# A nanobody against HMG-CoA reductase, mutation by mutation

Let's begin with a proline, the only one in our binding site. It sat in a loop beside strands rich in leucine and isoleucine, on hydroxymethylglutaryl-CoA reductase from Prevotellaceae.

Here was the target, possibly one domain of the protein: MKVEILTLCDFAQTYRDRLTIVGAFSSINAQKFPLDMTDVSFVAKIAMENPGNRKHDVEITIKKDGEAEPVFGPVSAPLDLSDNKEDFLEANLIIKIGHLTIPSQGQYHLVFSFDGNETTTPLSVAEQK

And here was the starting nanobody: EVKLVESGGGLVQPGGSLRLSCAASGRIEGIYGMGWYRQTPGKQRDLVAGILDGGFTLYGDSVKGRFTISRDNTKNTVYLQMNSLKPEDTAVYYCAADPYALSRFSGPTYWGQGTQVTVSS

Here is the predicted structure of the unmutated complex.
């Protein structure tokens, strides 16, 4: 399994089996904390060789480095391929976050877990003065 | 326009099983996710189970391991198999569909009319 895209964005959808992403970002600048964000999407595009015909454990999280409690999730999204007949699959996970609270500036990570294997991407949050 | 038609609700004893069905019709080409929410009086609607394009599934914490969502893409129908039912599962169950997402954190665009599930001895 390979993670081809892992990002936050303002909007995402699939159309004719293609992924559309609007306003992808990996940094946030805010004047005050806590910062409340609405209508942010968490997007993962994955490619799978020989995924079989079983369920796969999938989990997504957003964490601040050094903190035990995540700012989002964990959200379990098992991938059910029980009826799969294909040797190669691509899949898009789009989770719309209705409300996301960023408590403070610092370094955060998006975390995508597939059968216990984690892929991460950074999210940098800075105070703008 | 998407129309959702639900079936399969009813009265069942604790430990029993029910299977809910939801058929979607209309402009279904744009639907990314379908699933089930439930509501008890005085509470917000909670995601019970969802299935997204590509086969990703979502389950509420209280139903994991007991409920299974599945989808027949050729008929645009989702099923909720509810096993080991408990009195706490008593609620109105709503089929839902969304063109963009289906998650515990934001509401879907389309709703069915709801079907009552009652678990009591």
């Amino acid at each position: 399994m390979k993670v081809e895209i892992l990002t936050l964005c303002d909007f995402a959808q699939t159309y004719r089996d293609r992924l559309t992403i609007v306003g992808a970002f990996s940094s946030i600048n805010a004047q005050k904390f806590p910062l409340d964000m609405t209508d942010v999407s968490f997007v993962a595009k994955i490619a799978m060789e020989n995924p079989g015909n079983r369920k796969h454990d999938v989990e997504i999280t957003i964490k601040k480095d050094g903190e035990a409690e995540p700012v989002f999730g964990p959200v379990s999204a098992p991938l059910d391929l029980s009826d799969n007949k294909e040797d190669f699959l691509e899949a898009n996970l789009i989770i719309k976050i209705g409300h996301l609270t960023i408590p403070s500036q610092g370094q955060y990570h998006l975390v995508f877990s597939f059968d216990g294997n984690e892929t991460t991407t950074p999210l940098s949050v800075a105070e703008q003065k | 326009e998407v129309k959702l038609v639900e079936s399969g609700g009813g009265l069942v004893q604790p430990g029993g099983s029910l299977r809910l069905s939801c058929a979607a019709s209309g402009r279904i080409e744009g639907i990314y996710g379908m699933g089930w929410y439930r509501q008890t009086p005085g509470k917000q609607r909670d995601l019970v189970a969802g299935i997204l394009d590509g086969g990703f599934t979502l389950y509420g914490d209280s139903v994991k391991g007991r409920f299974t969502i599945s989808r027949d893409n050729t008929k645009n129908t989702v099923y909720l198999q509810m096993n080991s039912l408990k009195p706490e599962d008593t609620a109105v169950y709503y089929c839902a569909a969304d063109p963009y997402a289906l998650s515990r954190f934001s509401g879907p665009t389309y709703w069915g009319q709801g079907t009552q599930v009652t678990v009591s001895s």

The structures were predicted, and every change in binding came from a computational model assessing those interfaces, with nothing measured. I'll number each chain sequentially, without an antibody scheme.

The nanobody's CDR2 ran alongside that proline, the target's Pro78, while CDR1 and CDR3 met nearby strands. All mutations were in the nanobody, and each design was compared with the baseline, the best design so far.

## Leucine in place of Thr57

This mutation improved predicted binding. Threonine had hydrogen-bonded to the backbone of the target's Pro78. Leucine gave up that bond, kept the backbone-to-backbone one and rested against the target's Asp80. The added packing may have outweighed the lost bond, and this design became the baseline.

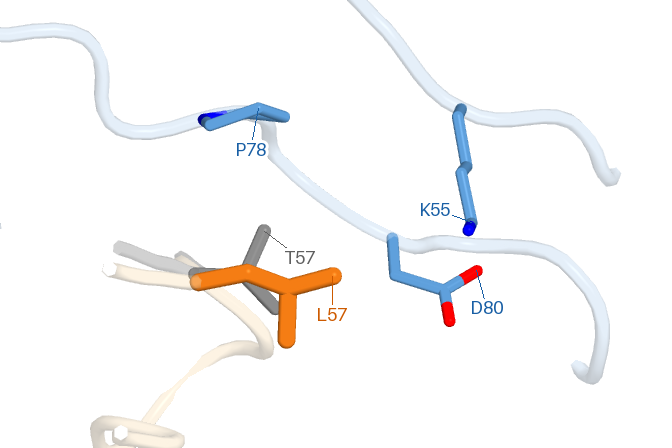
Leucine (orange) in place of Thr57 (gray), with the target's Lys55, Pro78 and Asp80 in blue. Only one of the repeated predictions is pictured each time, with dashes for its possible hydrogen bonds; the text follows the consensus of the predictions, so the two can differ.

## Phenylalanine in place of Leu52, glycine in place of Tyr100, aspartate in place of Thr109

Together these were predicted to diminish binding greatly. Leu52 had grazed the target's Leu93, Ile94 and Ile95, Tyr100 had lain against its Phe11 and Gln13, and Thr109 had made no consistent contact. The variant could not be placed reliably, which left the cause unresolved.

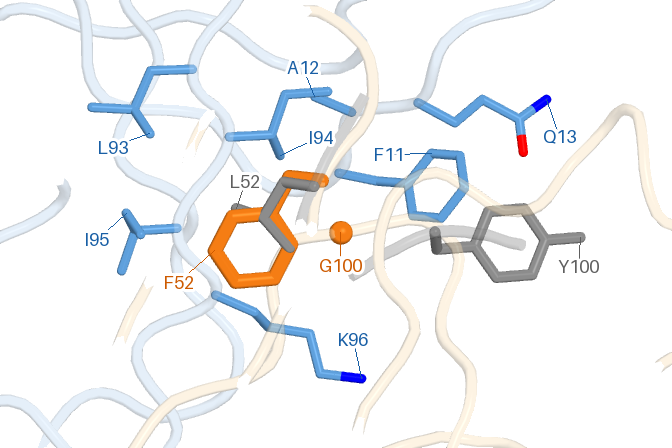
Glycine in place of Tyr100 and phenylalanine in place of Leu52, with the target's Phe11, Gln13 and Ile94.

## Glutamine in place of Gly54

With glutamine here, predicted binding was essentially unchanged. Glycine had only brushed the target's Leu79 and Leu81, whereas glutamine reached its Ala91. That contact apparently added little, and the baseline stayed.

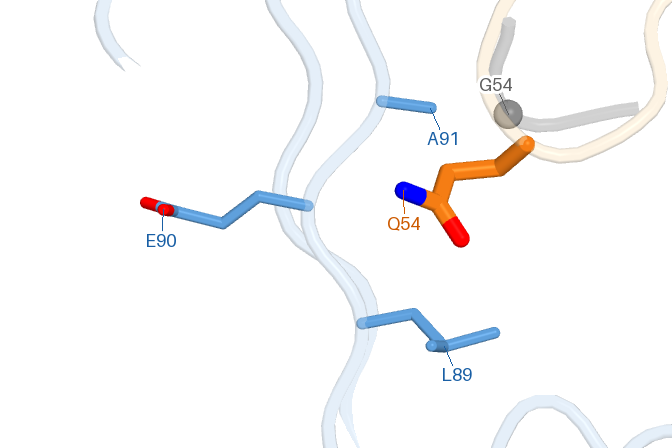
Glutamine in place of Gly54, beside the target's Leu89, Glu90 and Ala91.

## Methionine in place of Tyr32

This CDR1 mutation was expected to hurt binding. Tyrosine had leaned on the target's Ile94 and hydrogen-bonded to the backbone of its Asn92 and Ile94. The variant's placement was uncertain, but losing both ring and hydroxyl was a plausible cost.

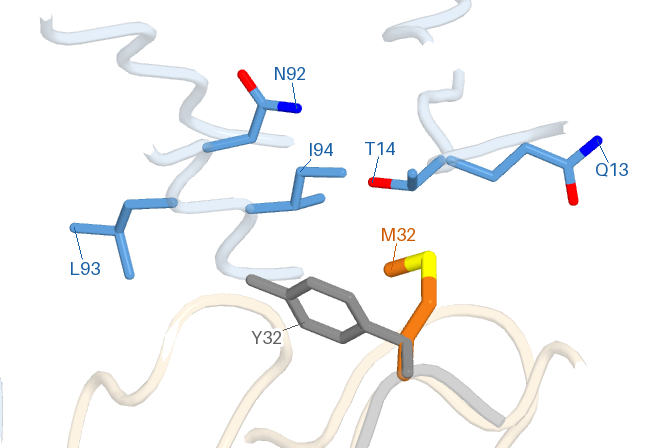
Methionine in place of Tyr32, with the target's Thr14, Asn92 and Ile94.

## Tyrosine in place of Phe56

One added hydroxyl was predicted to be very harmful. Phenylalanine had nestled among the target's Val58, Leu79, Ala91, Asn92 and Leu93. No dependable arrangement emerged for tyrosine; perhaps this largely hydrophobic pocket offered its hydroxyl neither room nor a partner.

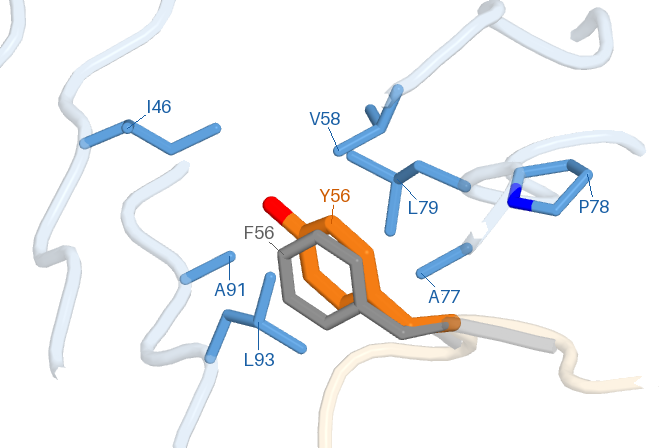
Tyrosine in place of Phe56, overlaid on the earlier pose among the target's Val58, Leu79 and Leu93.

## Phenylalanine in place of Tyr32, arginine in place of Leu52, phenylalanine in place of Leu58

Predicted binding was sharply reduced, and the complex was left uncertain. The design removed Tyr32's hydrogen-bonding hydroxyl, put a charge near a hydrophobic target strand, and enlarged Leu58, which had fitted against the target's Ala77 and Ile95. Any of these could have mattered.

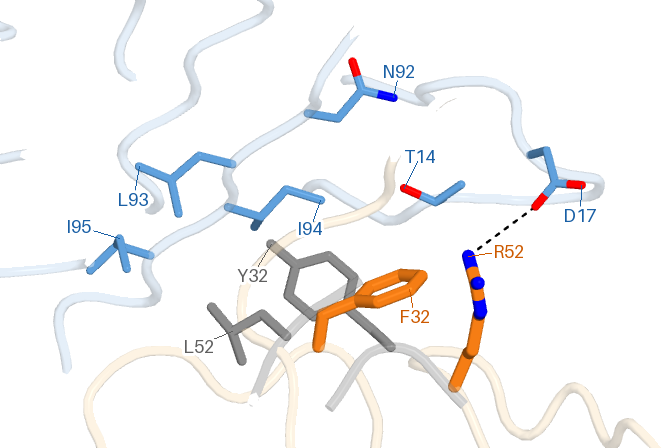
Phenylalanine in place of Tyr32 and arginine in place of Leu52, with the target's Asn92 through Ile95.

## Glutamine in place of Gly54, glycine in place of Tyr100, serine in place of Phe105

This combination was predicted to boost binding. Gln54 settled against the target's Leu89 and Ala91, while Gly100 gave up tyrosine's packing. Ser105 traded the target's Phe72, Val75 and Ile97 for contact with its Gly98 and a hydrogen bond to its Asp39.

The nanobody's Asp53 also no longer sat near the target's Asp17, possibly easing repulsion. Glutamine alone had made little difference, and no single mutation could take the credit. All three entered the baseline.

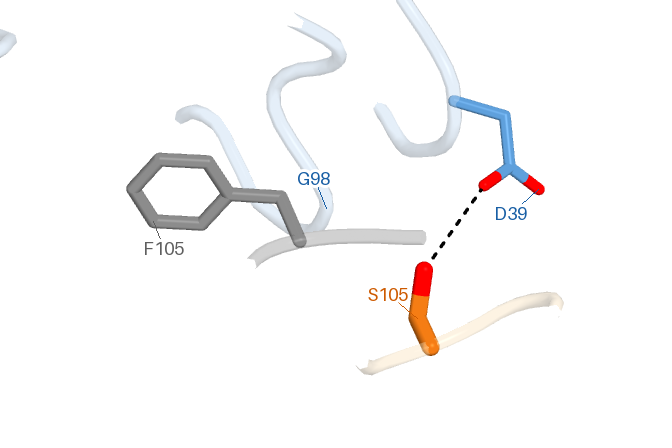
Serine in place of Phe105, with the old binder overlaid on the new pose by the target's Asp39 and Gly98.

## Proline in place of Gly55

Proline was expected to hurt binding badly. The backbone bond with the target's Asp80 survived, and contacts appeared elsewhere, but the nanobody's Tyr32 and Asp53 lost contacts around the target's Ala91 and Asn92. The rigid ring may have strained a turn suited to glycine.

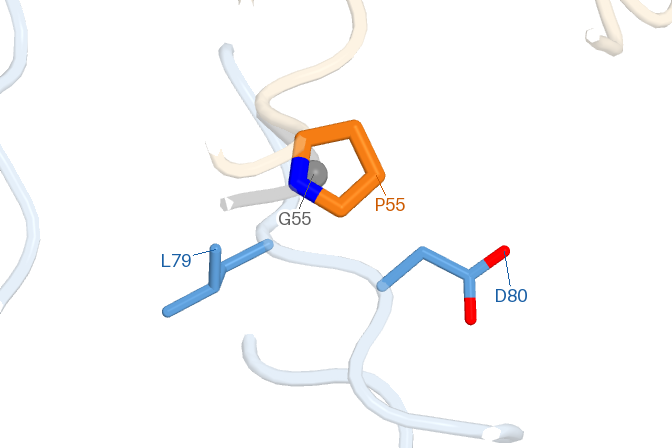
Proline in place of Gly55, beside the target's Leu79 and Asp80.

## Aspartate in place of Gly30, threonine in place of Ser103

The pair was predicted to be helpful and joined the baseline. Gly30 had skimmed the target's Thr14, while aspartate found no lasting partner. Ser103 had rested on the target's Lys96; threonine hydrogen-bonded to that lysine's backbone, although the nanobody's Ser106 lost its own bond to the lysine. This exchange did not clearly explain the gain.

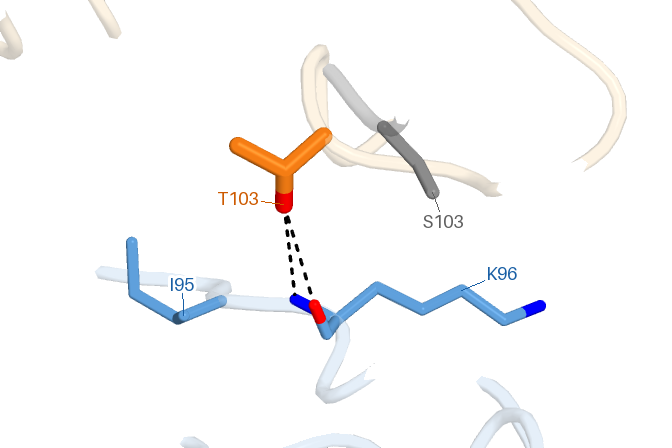
Threonine in place of Ser103, with the target's Ile95 and Lys96.

## Tryptophan in place of Tyr32, alanine in place of Gly55, leucine in place of Ser105

Here predicted binding fell steeply, with no trustworthy placement. All three original residues had made hydrogen bonds: Tyr32 and Gly55 with the target's backbone, Ser105 with its Asp39. Leucine's side chain could not replace that last bond, and the other two may have been too bulky.

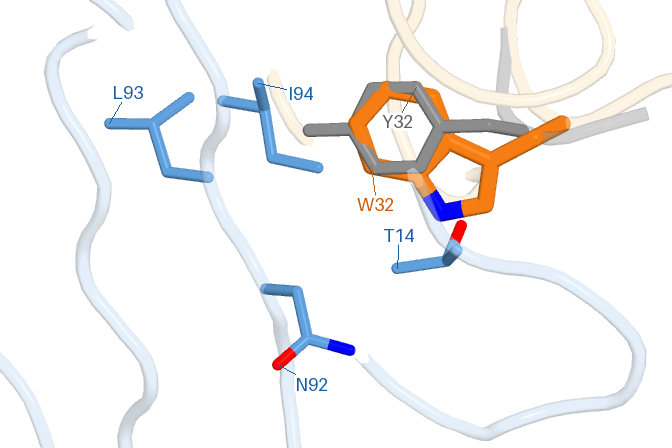
Tryptophan in place of Tyr32, with the target's Thr14, Asn92 and Ile94.

## Isoleucine in place of both Leu57 and Leu58

These mutations were predicted to diminish binding. Position 57 kept its backbone bond but lost packing against the target's Pro78, and position 58 kept the target's Ala77 but lost its Ile95. Branching nearer the backbone apparently fitted less well at one or both positions.

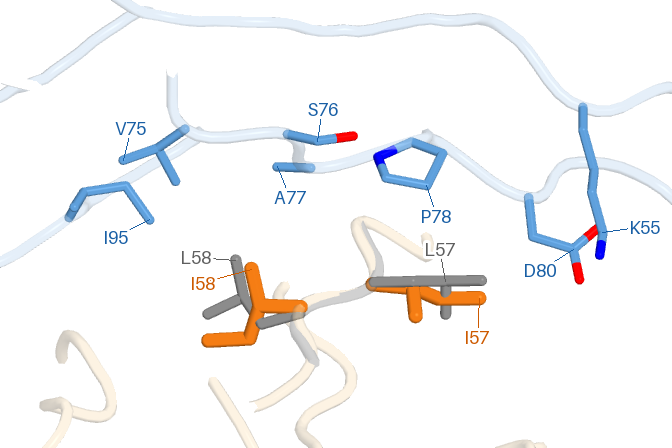
Isoleucine in place of Leu57 and Leu58, with the target's Ala77, Pro78, Asp80 and Ile95.

## Isoleucine in place of Tyr32, tyrosine in place of Gln54, isoleucine in place of Phe56

The prediction was for greatly reduced binding. This design removed Tyr32's hydroxyl and Phe56's pocket-filling ring, and put a bulkier residue by the target's Leu89 and Ala91. Without a credible complex, their effects could not be separated.

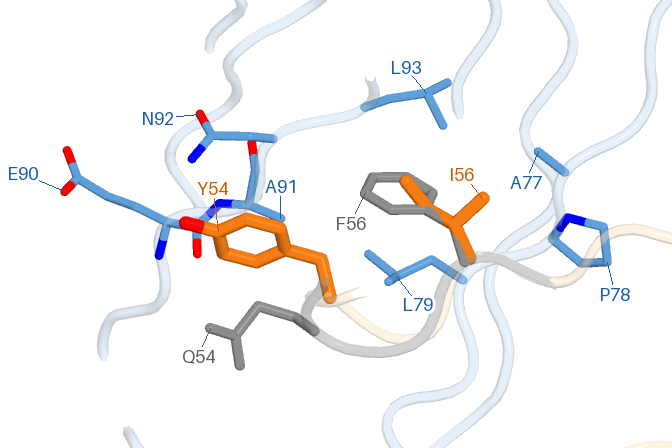
Isoleucine in place of Phe56 and tyrosine in place of Gln54, overlaid on the earlier pose by the target's Leu79, Ala91 and Leu93.

## Threonine in place of Leu57, serine in place of Asp98, asparagine in place of Pro99

These three were predicted to be strongly harmful. Threonine undid leucine's packing, and Ser98 gained only a faint contact where aspartate had had no steady one. Asn99 bonded to the target's Lys96 but lost the backbone bonds proline had made with its Thr14. Ser105 also let go of the target's Asp39, suggesting that CDR3 had shifted.

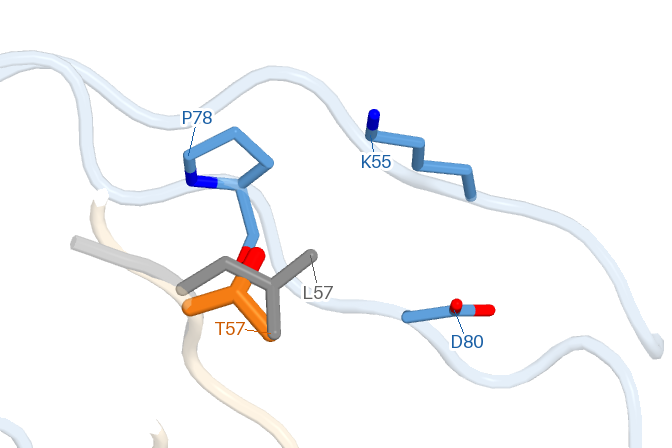
Threonine in place of Leu57, with the target's Lys55, Pro78 and Asp80.

## Phenylalanine in place of Tyr32, asparagine in place of Gly55, serine in place of Pro99

Binding was expected to suffer severely. Each original residue had hydrogen-bonded to the target's backbone. The missing hydroxyl or altered loop shapes could have been responsible, but the modelled complex was too uncertain to tell.

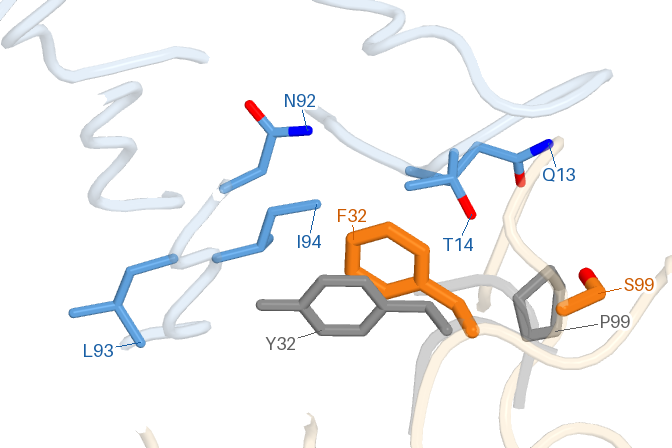
Phenylalanine in place of Tyr32 and serine in place of Pro99, overlaid on the earlier pose by the target's Thr14, Asn92 and Ile94.

## Tyrosine in place of Phe56, lysine in place of Ser105

This pair reduced predicted binding drastically and gave no convincing placement. Phe56 had filled the hydrophobic pocket, and Ser105 had bonded to the target's Asp39. Tyrosine alone had already been very costly, so lysine's effect remained unknown.

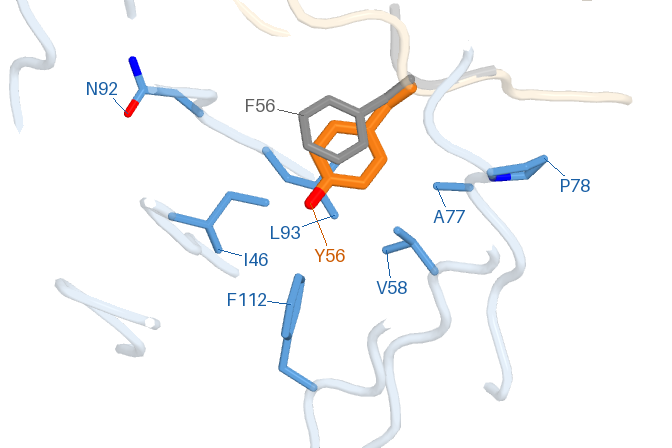
Tyrosine in place of Phe56, overlaid on the earlier pose among the target's Ile46, Val58 and Leu93.

## What the target wanted

The best design carried Asp30, Gln54, Leu57, Gly100, Thr103 and Ser105: EVKLVESGGGLVQPGGSLRLSCAASGRIEDIYGMGWYRQTPGKQRDLVAGILDQGFLLYGDSVKGRFTISRDNTKNTVYLQMNSLKPEDTAVYYCAADPGALTRSSGPTYWGQGTQVTVSS

Its predicted binding was much improved over the start, with moderate confidence in the interface.

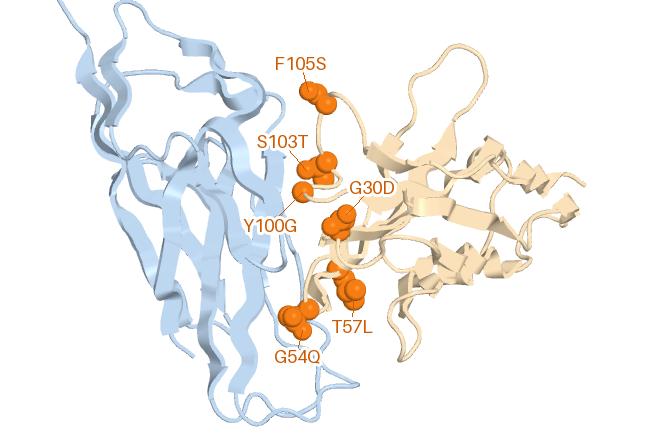
The final complex, target pale blue and binder pale orange, with side chains that differ from the start as orange spheres.

So what did the predictions favor? In the nanobody's CDR2, they favored Phe56's unsubstituted ring in the hydrophobic pocket, flexible Gly55 beside the target's Asp80, and leucines at 57 and 58 against its Pro78, Ala77 and Ile95. In CDR1, they favored Tyr32, with a ring for packing and a hydroxyl for the target's backbone.

In CDR3, they favored Pro99 by the target's Thr14 and small hydroxyl-bearing residues at 103 and 105 by its Lys96 and Asp39, though that evidence came only from combined mutations. The clearest things to avoid, by these predictions, were tyrosine at 56, proline at 55 and giving up Tyr32.